Scientist: What chemical problem does ribosome-binding factor A from Thermoprotei pose for a nanobody?

Colleague: The site combines greasy helical surface, charged side chains and a neighbouring strand. A binder has to cover the nonpolar parts without stranding charges or backbone groups away from water. All structures here are predicted, and effects on binding are computed from them rather than measured.

Scientist: The target sequence is: MIEKDRERLLRKALEEFRDEVLKIKGVVSVIIPDEEFYESNVLVILSKIDREILERIMKIKFLIEDRYKEEIMISPYIALEGEDIVSKIEETSRGGYKRS

The starting nanobody is: QVQLVESGGGSVQPGGSLRLSCVVSGYTDSILYVGWFRQVPGKGLEWVSGIFWESGSTYYADSVKGRFTISQDNAKNTVYLQMNSLKPEDTAMYYCAAYVLSSRGRIFPGYWGKGTQVTVSS

The predicted pose of the binder on its target:
Amino acid sequence: MIEKDRERLLRKALEEFRDEVLKIKGVVSVIIPDEEFYESNVLVILSKIDREILERIMKIKFLIEDRYKEEIMISPYIALEGEDIVSKIEETSRGGYKRS
Amino acid sequence: QVQLVESGGGSVQPGGSLRLSCVVSGYTDSILYVGWFRQVPGKGLEWVSGIFWESGSTYYADSVKGRFTISQDNAKNTVYLQMNSLKPEDTAMYYCAAYVLSSRGRIFPGYWGKGTQVTVSS
């Protein structure tokens, strides 16, 4: 698979992940940044850390990755509302100013 | 702090069965999920199946649905993978891994076993 095609597949998979994870009660938001951060490629913001929510997030991750034949990897980062990482990632994901 | 030891691999003819075991020891409170992965030399890891440590919910890759069953015995801290109707393409090194949540919020496979070989051939 060509590298550009893999990047496109990853974005599509991350958007599917976001759409499914946003359905979970207790998920505040999901942010897909332009670049990886702390070995992660998607930020999931919760109102509180809850083991059941974490399990549902991981279920969605593995099922999507399997549908994409392991061609992509979804690496979630879990944060609470109001943590510094949330503000930092929101700033860097606004419209690709670093890209051009 | 957590150790995983796989066993139960071996050689079997197509259509045969094997049961893999993953014995988990140490501080298990941090574990969210135990997954089975497999690898053919020269290729990447493939997710096979997994079980959520607390809820016991199970999930499978499409390639193994209906043939493999993951289960756990909480009294023995052991995760099993029952593999039926084995095919030559199931030949691989099988690993179990325990997923944890880091202090920084990353969910990742923090602990791995050293693997057990499964070979399916006539």

With each chain numbered sequentially, rather than by an antibody scheme, round 1 makes L101I and R104S in CDR3. What happens?

Colleague: Predicted binding hardly moves. Ile101 rests on the target's Ile78 as leucine does. Ser104 gives up arginine's packing against target Tyr77 but keeps the backbone hydrogen bond to it, which needs no particular side chain. We keep the starting sequence as the working design.

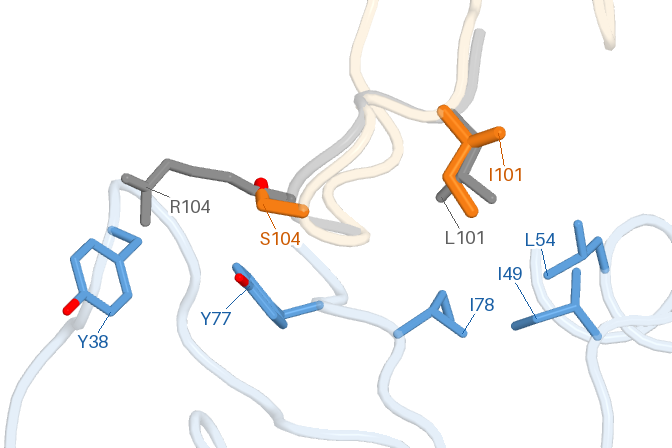
R104S and L101I near target Tyr77 and Ile78, with old side chains gray, new ones orange and target residues blue. The close-ups each come from a single predicted structure, whose polar contacts are dashed; the description keeps to bonds found in a majority of the models.

Scientist: Round 2 has I31D in CDR1 and F52E in CDR2.

Colleague: These are expected to hurt badly, and no reliable complex emerges. The binder's Ile31 makes a backbone hydrogen bond to target Arg51, while its Phe52 lies against target Glu55 and Met58. A glutamate there would plausibly lose nonpolar cover and repel Glu55, though either mutation could be responsible.

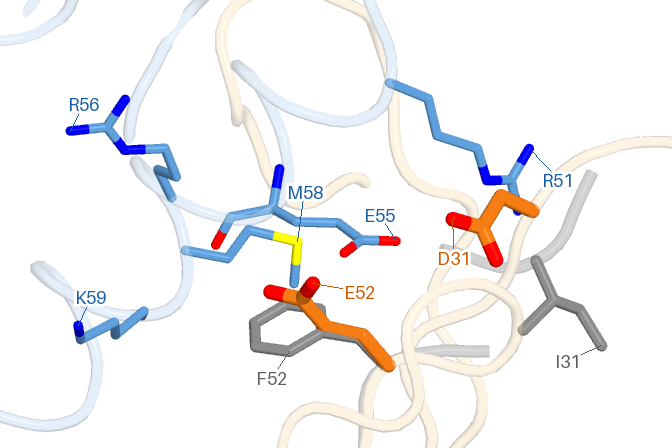
F52E and I31D, overlaid on the earlier pose, near target Arg51, Glu55 and Met58.

Scientist: What about F52I with R104S in round 3?

Colleague: The pair is predicted to diminish binding sharply, leaving the pose uncertain. Since R104S is tolerated in round 1, suspicion falls on F52I. Isoleucine is nonpolar, but may not replace a broad ring against the target's Glu55 and Met58.

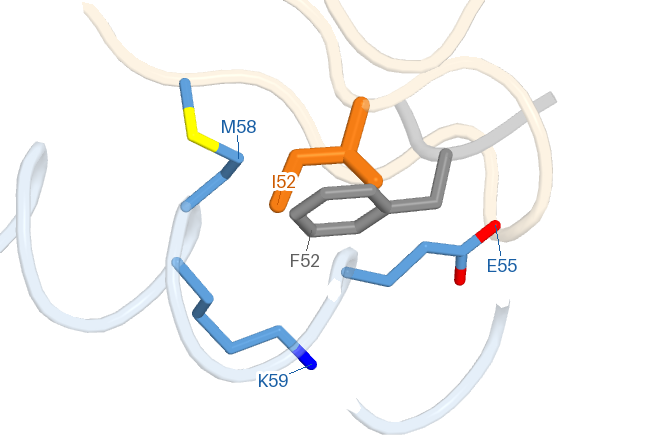
F52I beside target Glu55, Met58 and Lys59.

Scientist: Round 4 pairs F52I with E54S, also in CDR2.

Colleague: This is expected to hurt greatly too, with no dependable pose. Serine removes the binder glutamate that lies against target Arg51, but the mutation shared with round 3 is F52I, which strengthens the case for the ring.

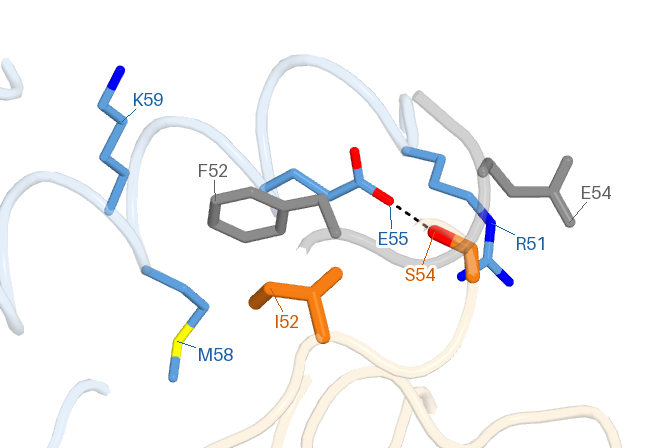
F52I and E54S near target Arg51, Glu55 and Met58.

Scientist: And round 5, Y33R in CDR1 with Y99S in CDR3?

Colleague: Predicted binding falls steeply, and the binder finds no convincing position. Both tyrosines cover the target's Met58 and Phe62. Replacing them with a charge and a small polar group probably leaves that greasy patch poorly matched.

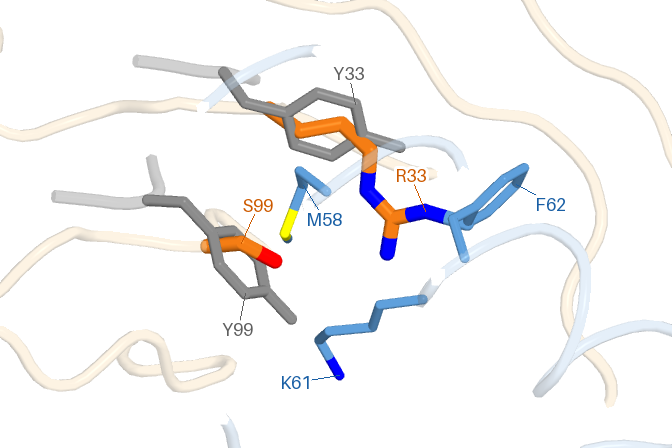
Y33R and Y99S near target Met58, Lys61 and Phe62.

Scientist: Round 6 brings D29Y in CDR1 and G105D in CDR3.

Colleague: They are expected to hurt. The binder's Asp29 only grazes target Arg51, and tyrosine there finds no lasting partner. Gly105 makes a backbone-to-backbone hydrogen bond with target Ile78; Asp105 loses it and touches target Ile49 instead. That suggests the loop is displaced from the strand.

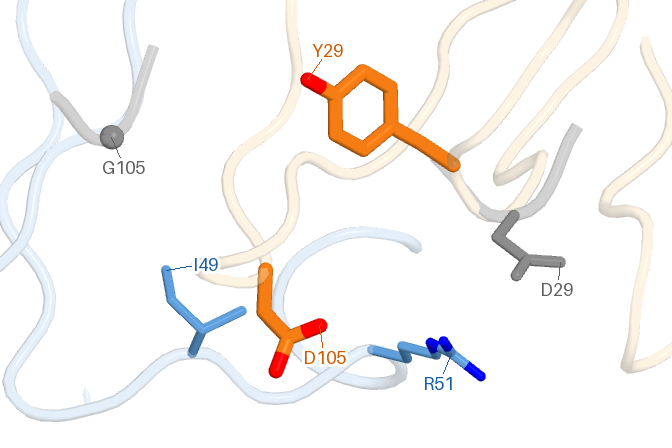
G105D and D29Y near target Ile49 and Arg51, with the old binder overlaid on the new pose.

Scientist: How do Y33G and Y99L fare in round 7?

Colleague: Together they are predicted to boost binding, and both enter the working design. Leu99 still covers the target's Met58 and Phe62, while Gly33 has no stable contact. The binder's Leu32 leaves Met58, and its Glu54 gains a backbone hydrogen bond to target Glu55. Removing two bulky rings may let the binder settle closer. Set against round 5, this suggests the patch needs nonpolar cover but neither tyrosine.

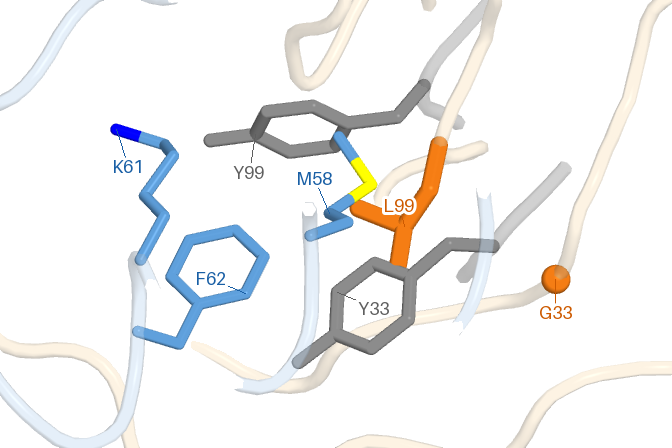
Y33G and Y99L near target Met58, Lys61 and Phe62.

Scientist: Round 8 adds I31V and R104Y to that.

Colleague: The pair is expected to help, so both carry forward. Val31 and Tyr104 preserve the backbone hydrogen bonds to target Arg51 and Tyr77, respectively. The binder's Trp53 gains one to target Glu55. A small shift in seating may be involved, but the contacts don't reveal which mutation matters.

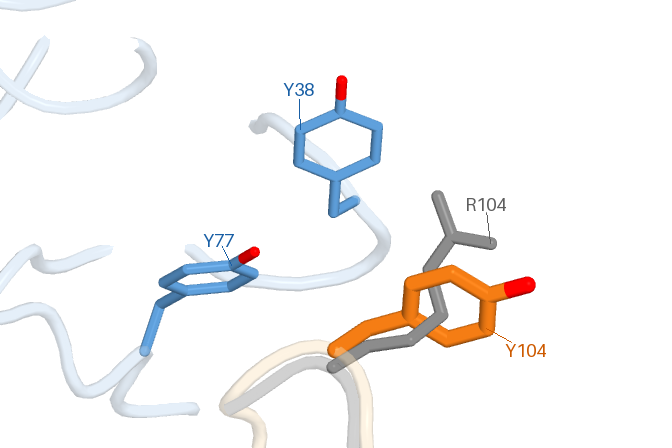
R104Y beside target Tyr38 and Tyr77.

Scientist: What comes of L99I and I107M, both in CDR3, in round 9?

Colleague: A boost in binding is predicted, and the working design takes both. Ile99 keeps the target's Met58 and Phe62 covered. Met107 retains packing on target Ile57, Met58 and Ile78, and the backbone hydrogen bond with Pro76, while trading packing on Pro76 for Leu54. Its long, flexible chain may fit better between helix and strand. Elsewhere, binder Tyr104 now leans on target Tyr77, and binder Glu46 is no longer near the like charge of target Asp66.

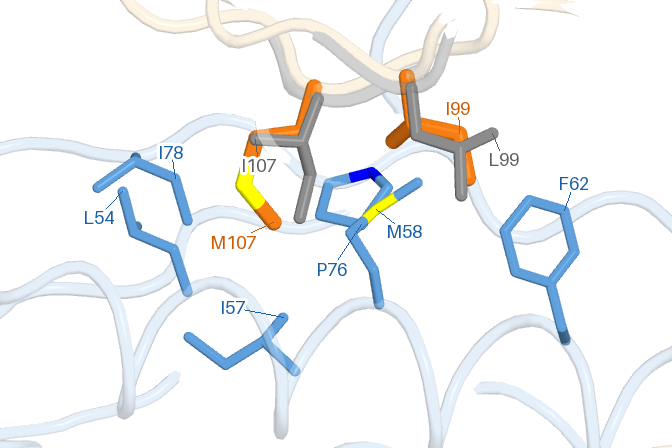
I107M and L99I among target Leu54, Met58, Phe62 and Ile78.

Scientist: Round 10 changes two CDR3 neighbours, G105L and R106N.

Colleague: That is expected to hurt severely. Leu105 keeps the backbone bond to target Ile78 and adds packing there. Asn106 hydrogen-bonds to target Ser40 and touches Tyr77, but arginine's salt bridge with target Glu39 is gone. The new contacts apparently cannot repay the loss of that charge pair, of glycine's backbone freedom, or of both.

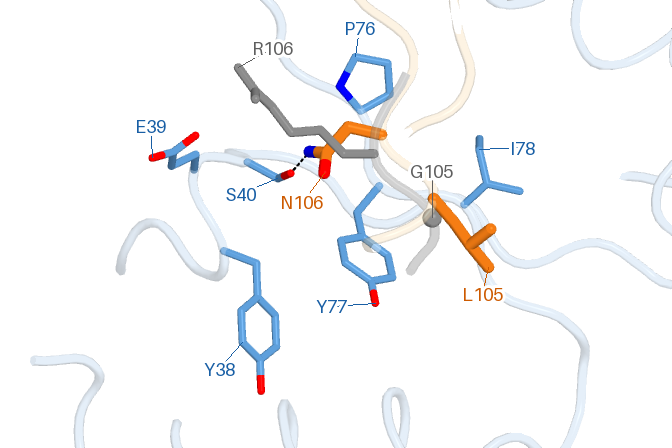
R106N and G105L near target Glu39, Ser40, Tyr77 and Ile78.

Scientist: Then E54S with Y104D in round 11?

Colleague: No real change in binding is predicted, so the working design stays. Ser54 and Asp104 lose packing on target Arg51 and Tyr77, respectively, but keep their backbone hydrogen bonds to Glu55 and Tyr77. Binder Arg106 shifts its packing from Glu39 to Tyr77. Backbone seems to matter most at these two positions, which further implicates F52I in round 4.

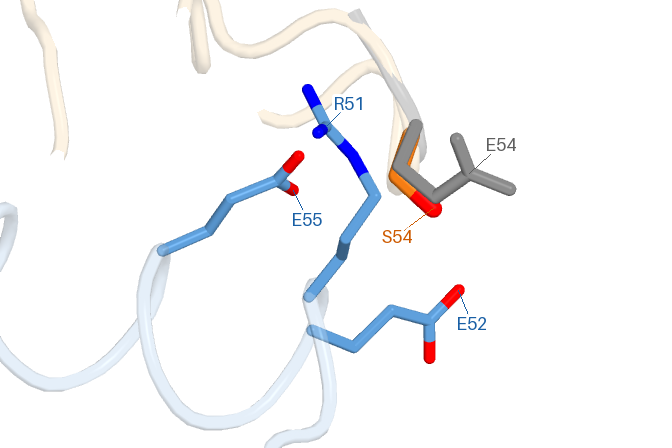
E54S beside target Arg51, Glu52 and Glu55.

Scientist: Round 12 is S55D in CDR2 with R106E.

Colleague: These are predicted to diminish binding drastically, with no trustworthy pose. The binder's Ser55 hydrogen-bonds to target Glu55, and its Arg106 pairs with target Glu39. Each mutation puts an acid opposite an acid, so repulsion is a likely cause at either place.

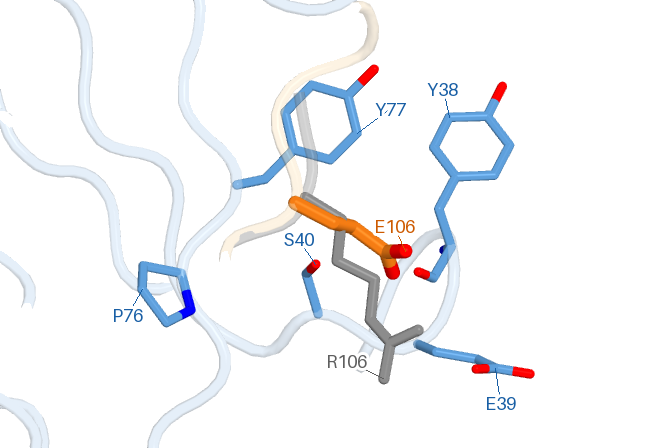
R106E near target Glu39, Ser40 and Tyr77.

Scientist: What do V31E and M107V do in round 13?

Colleague: They are expected to hurt. Glu31 holds the same backbone bond to target Arg51, without gaining a salt bridge. Val107 keeps its hold on target Met58, Pro76 and Ile78 but no longer reaches Leu54 or Ile57. The shorter side chain probably underfills that space.

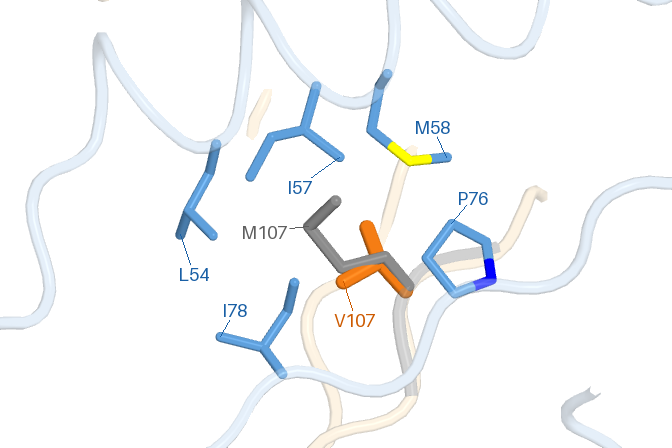
M107V among target Leu54, Ile57, Met58 and Ile78.

Scientist: Round 14 makes L101P and P109T in CDR3.

Colleague: A large loss of binding is predicted, and the complex is poorly defined. The binder's Leu101 rests on target Ile78, while its Pro109 just brushes target Phe62. Adding one proline and removing another changes which backbone shapes are available, and may distort the loop.

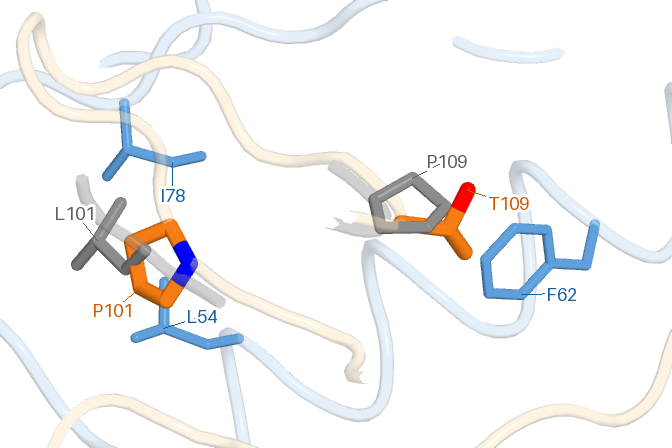
L101P and P109T near target Leu54, Phe62 and Ile78.

Scientist: And L32D in CDR1 with S57D in CDR2, for round 15?

Colleague: The pair is expected to hurt heavily, again without a credible pose. The binder's Leu32 sits against target Leu54, where a carboxylate would be costly to strip of water. Its Ser57 scarcely meets target Lys59, and any attraction an aspartate offers there seems insufficient.

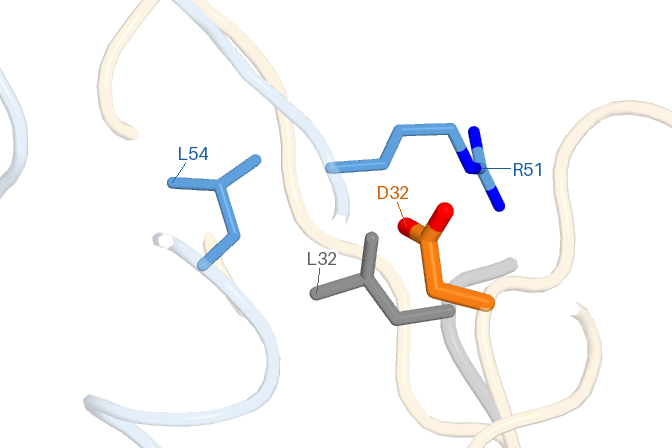
L32D, overlaid on the earlier pose, near target Arg51 and Leu54.

Scientist: Round 16 combines E54Q and G105E.

Colleague: Predicted binding drops a long way, and the contacts don't explain it. Gln54 keeps glutamate's contacts with target Arg51 and Glu55. Glu105 keeps the backbone bond to target Ile78 and packs against it. Since binder position 54 tolerates serine, and every pair replacing Gly105 fares poorly, I suspect the loop needs glycine's flexibility or small size.

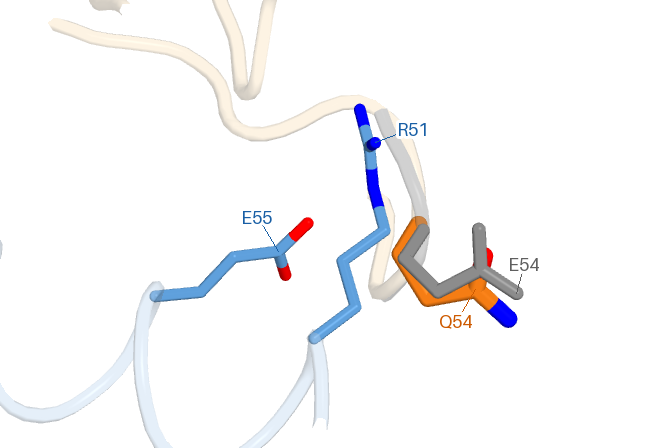
E54Q beside target Arg51 and Glu55.

Scientist: How about L101F and Y104V in round 17?

Colleague: They are predicted to diminish binding substantially. Phe101 leaves target Ile78 for Arg51 and Leu54. Val104 loses the backbone bond and packing with target Tyr77, landing by Ala79, Leu80 and Glu83. The loop appears to slip along the strand, perhaps because phenylalanine is too bulky or branched valine disfavors the original shape.

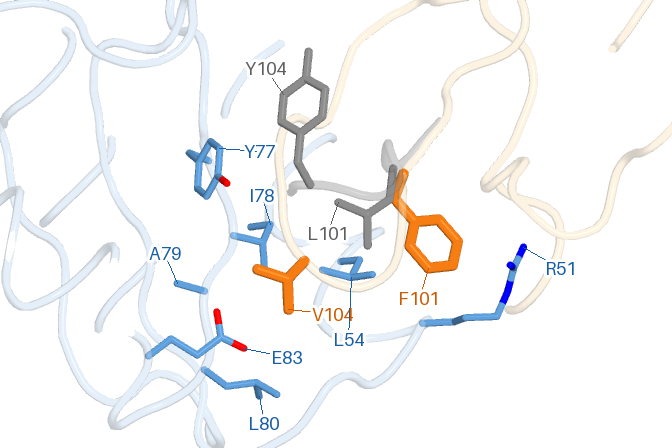
Y104V and L101F near target Leu54, Tyr77, Ile78 and Leu80, with the old binder overlaid on the new pose.

Scientist: Round 18 has Y59Q in CDR2 and F108Q in CDR3.

Colleague: The expected effect is neutral, and neither is adopted. Gln59 loses tyrosine's contact with target Phe62, but stays against target Lys59 and hydrogen-bonds to its backbone. Binder Phe52 picks up Phe62, and binder Ser57 bonds to Lys59, possibly compensating. Binder residue 108 only skims target Met58 either way.

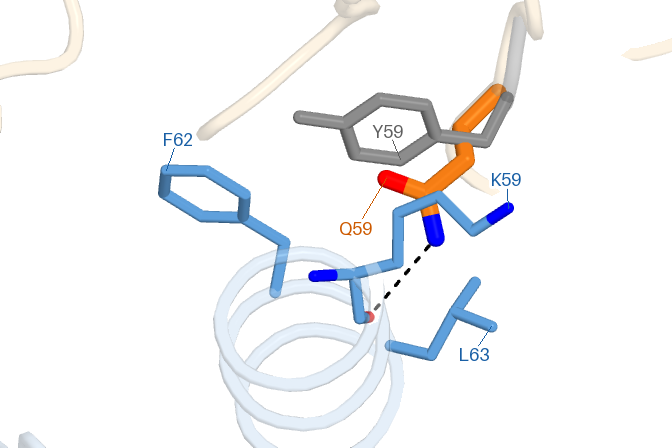
Y59Q near target Lys59, Phe62 and Leu63.

Scientist: And Y59F with I99V in round 19?

Colleague: Predicted binding stays about level, so the working design is unchanged. Phe59 extends its packing from target Lys59 and Phe62 to Leu63, and Val99 still covers target Met58 and Phe62. Meanwhile, binder Tyr104 stops packing on target Tyr77, and binder Met107 loses target Ile57. Gains and losses may cancel.

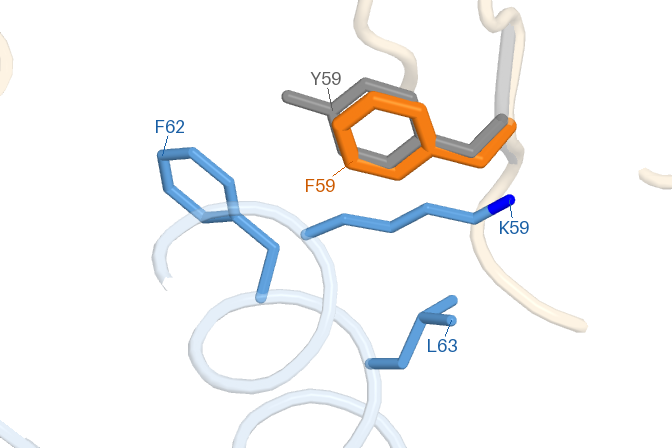
Y59F near target Lys59, Phe62 and Leu63.

Scientist: Which design comes out best overall?

Colleague: The one from round 9, carrying I31V, Y33G, Y99I, R104Y and I107M. It is predicted to bind far better than the start, with a confidently modelled interface. Its sequence is: QVQLVESGGGSVQPGGSLRLSCVVSGYTDSVLGVGWFRQVPGKGLEWVSGIFWESGSTYYADSVKGRFTISQDNAKNTVYLQMNSLKPEDTAMYYCAAIVLSSYGRMFPGYWGKGTQVTVSS

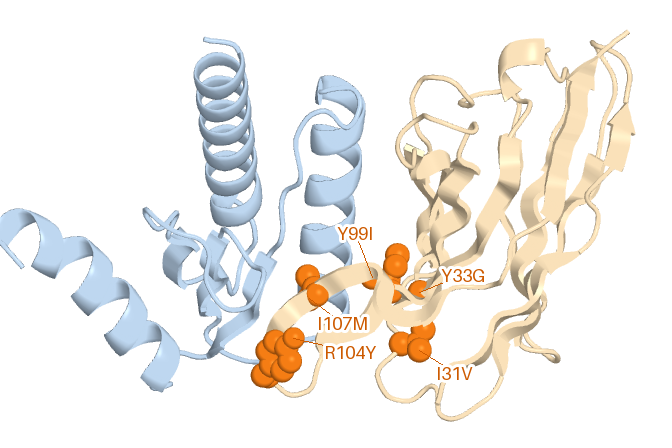
The whole final complex, with the target pale blue, the binder pale orange and side chains that differ from the start as orange spheres.

Scientist: So what does this target want from a binder?

Colleague: The predictions favor nonpolar cover over the target helix around Met58 and Phe62. The binder supplies it with a ring at 52, an aliphatic residue at 99 alongside glycine at 33, Leu32 against target Leu54, and a long, flexible Met107 between helix and strand. Framework Phe37 and Trp47 also cover target Phe62, though neither is varied.

They also favor CDR3 backbone hydrogen bonds from residues 104, 105 and 107 to the target's Tyr77, Ile78 and Pro76, with glycine at 105 and leucine or isoleucine at 101. At the edges, binder Arg106 complements target Glu39, and binder Ser55 suits target Glu55. Binder positions 54, 59, 104 and 108 accept some polar replacements.

Because mutations come in pairs, individual assignments remain inferences. Still, the predictions argue against acids facing the target's glutamates or greasy surface, losing the ring at binder position 52, shortening residue 107, and changes likely to pull CDR3 off the strand.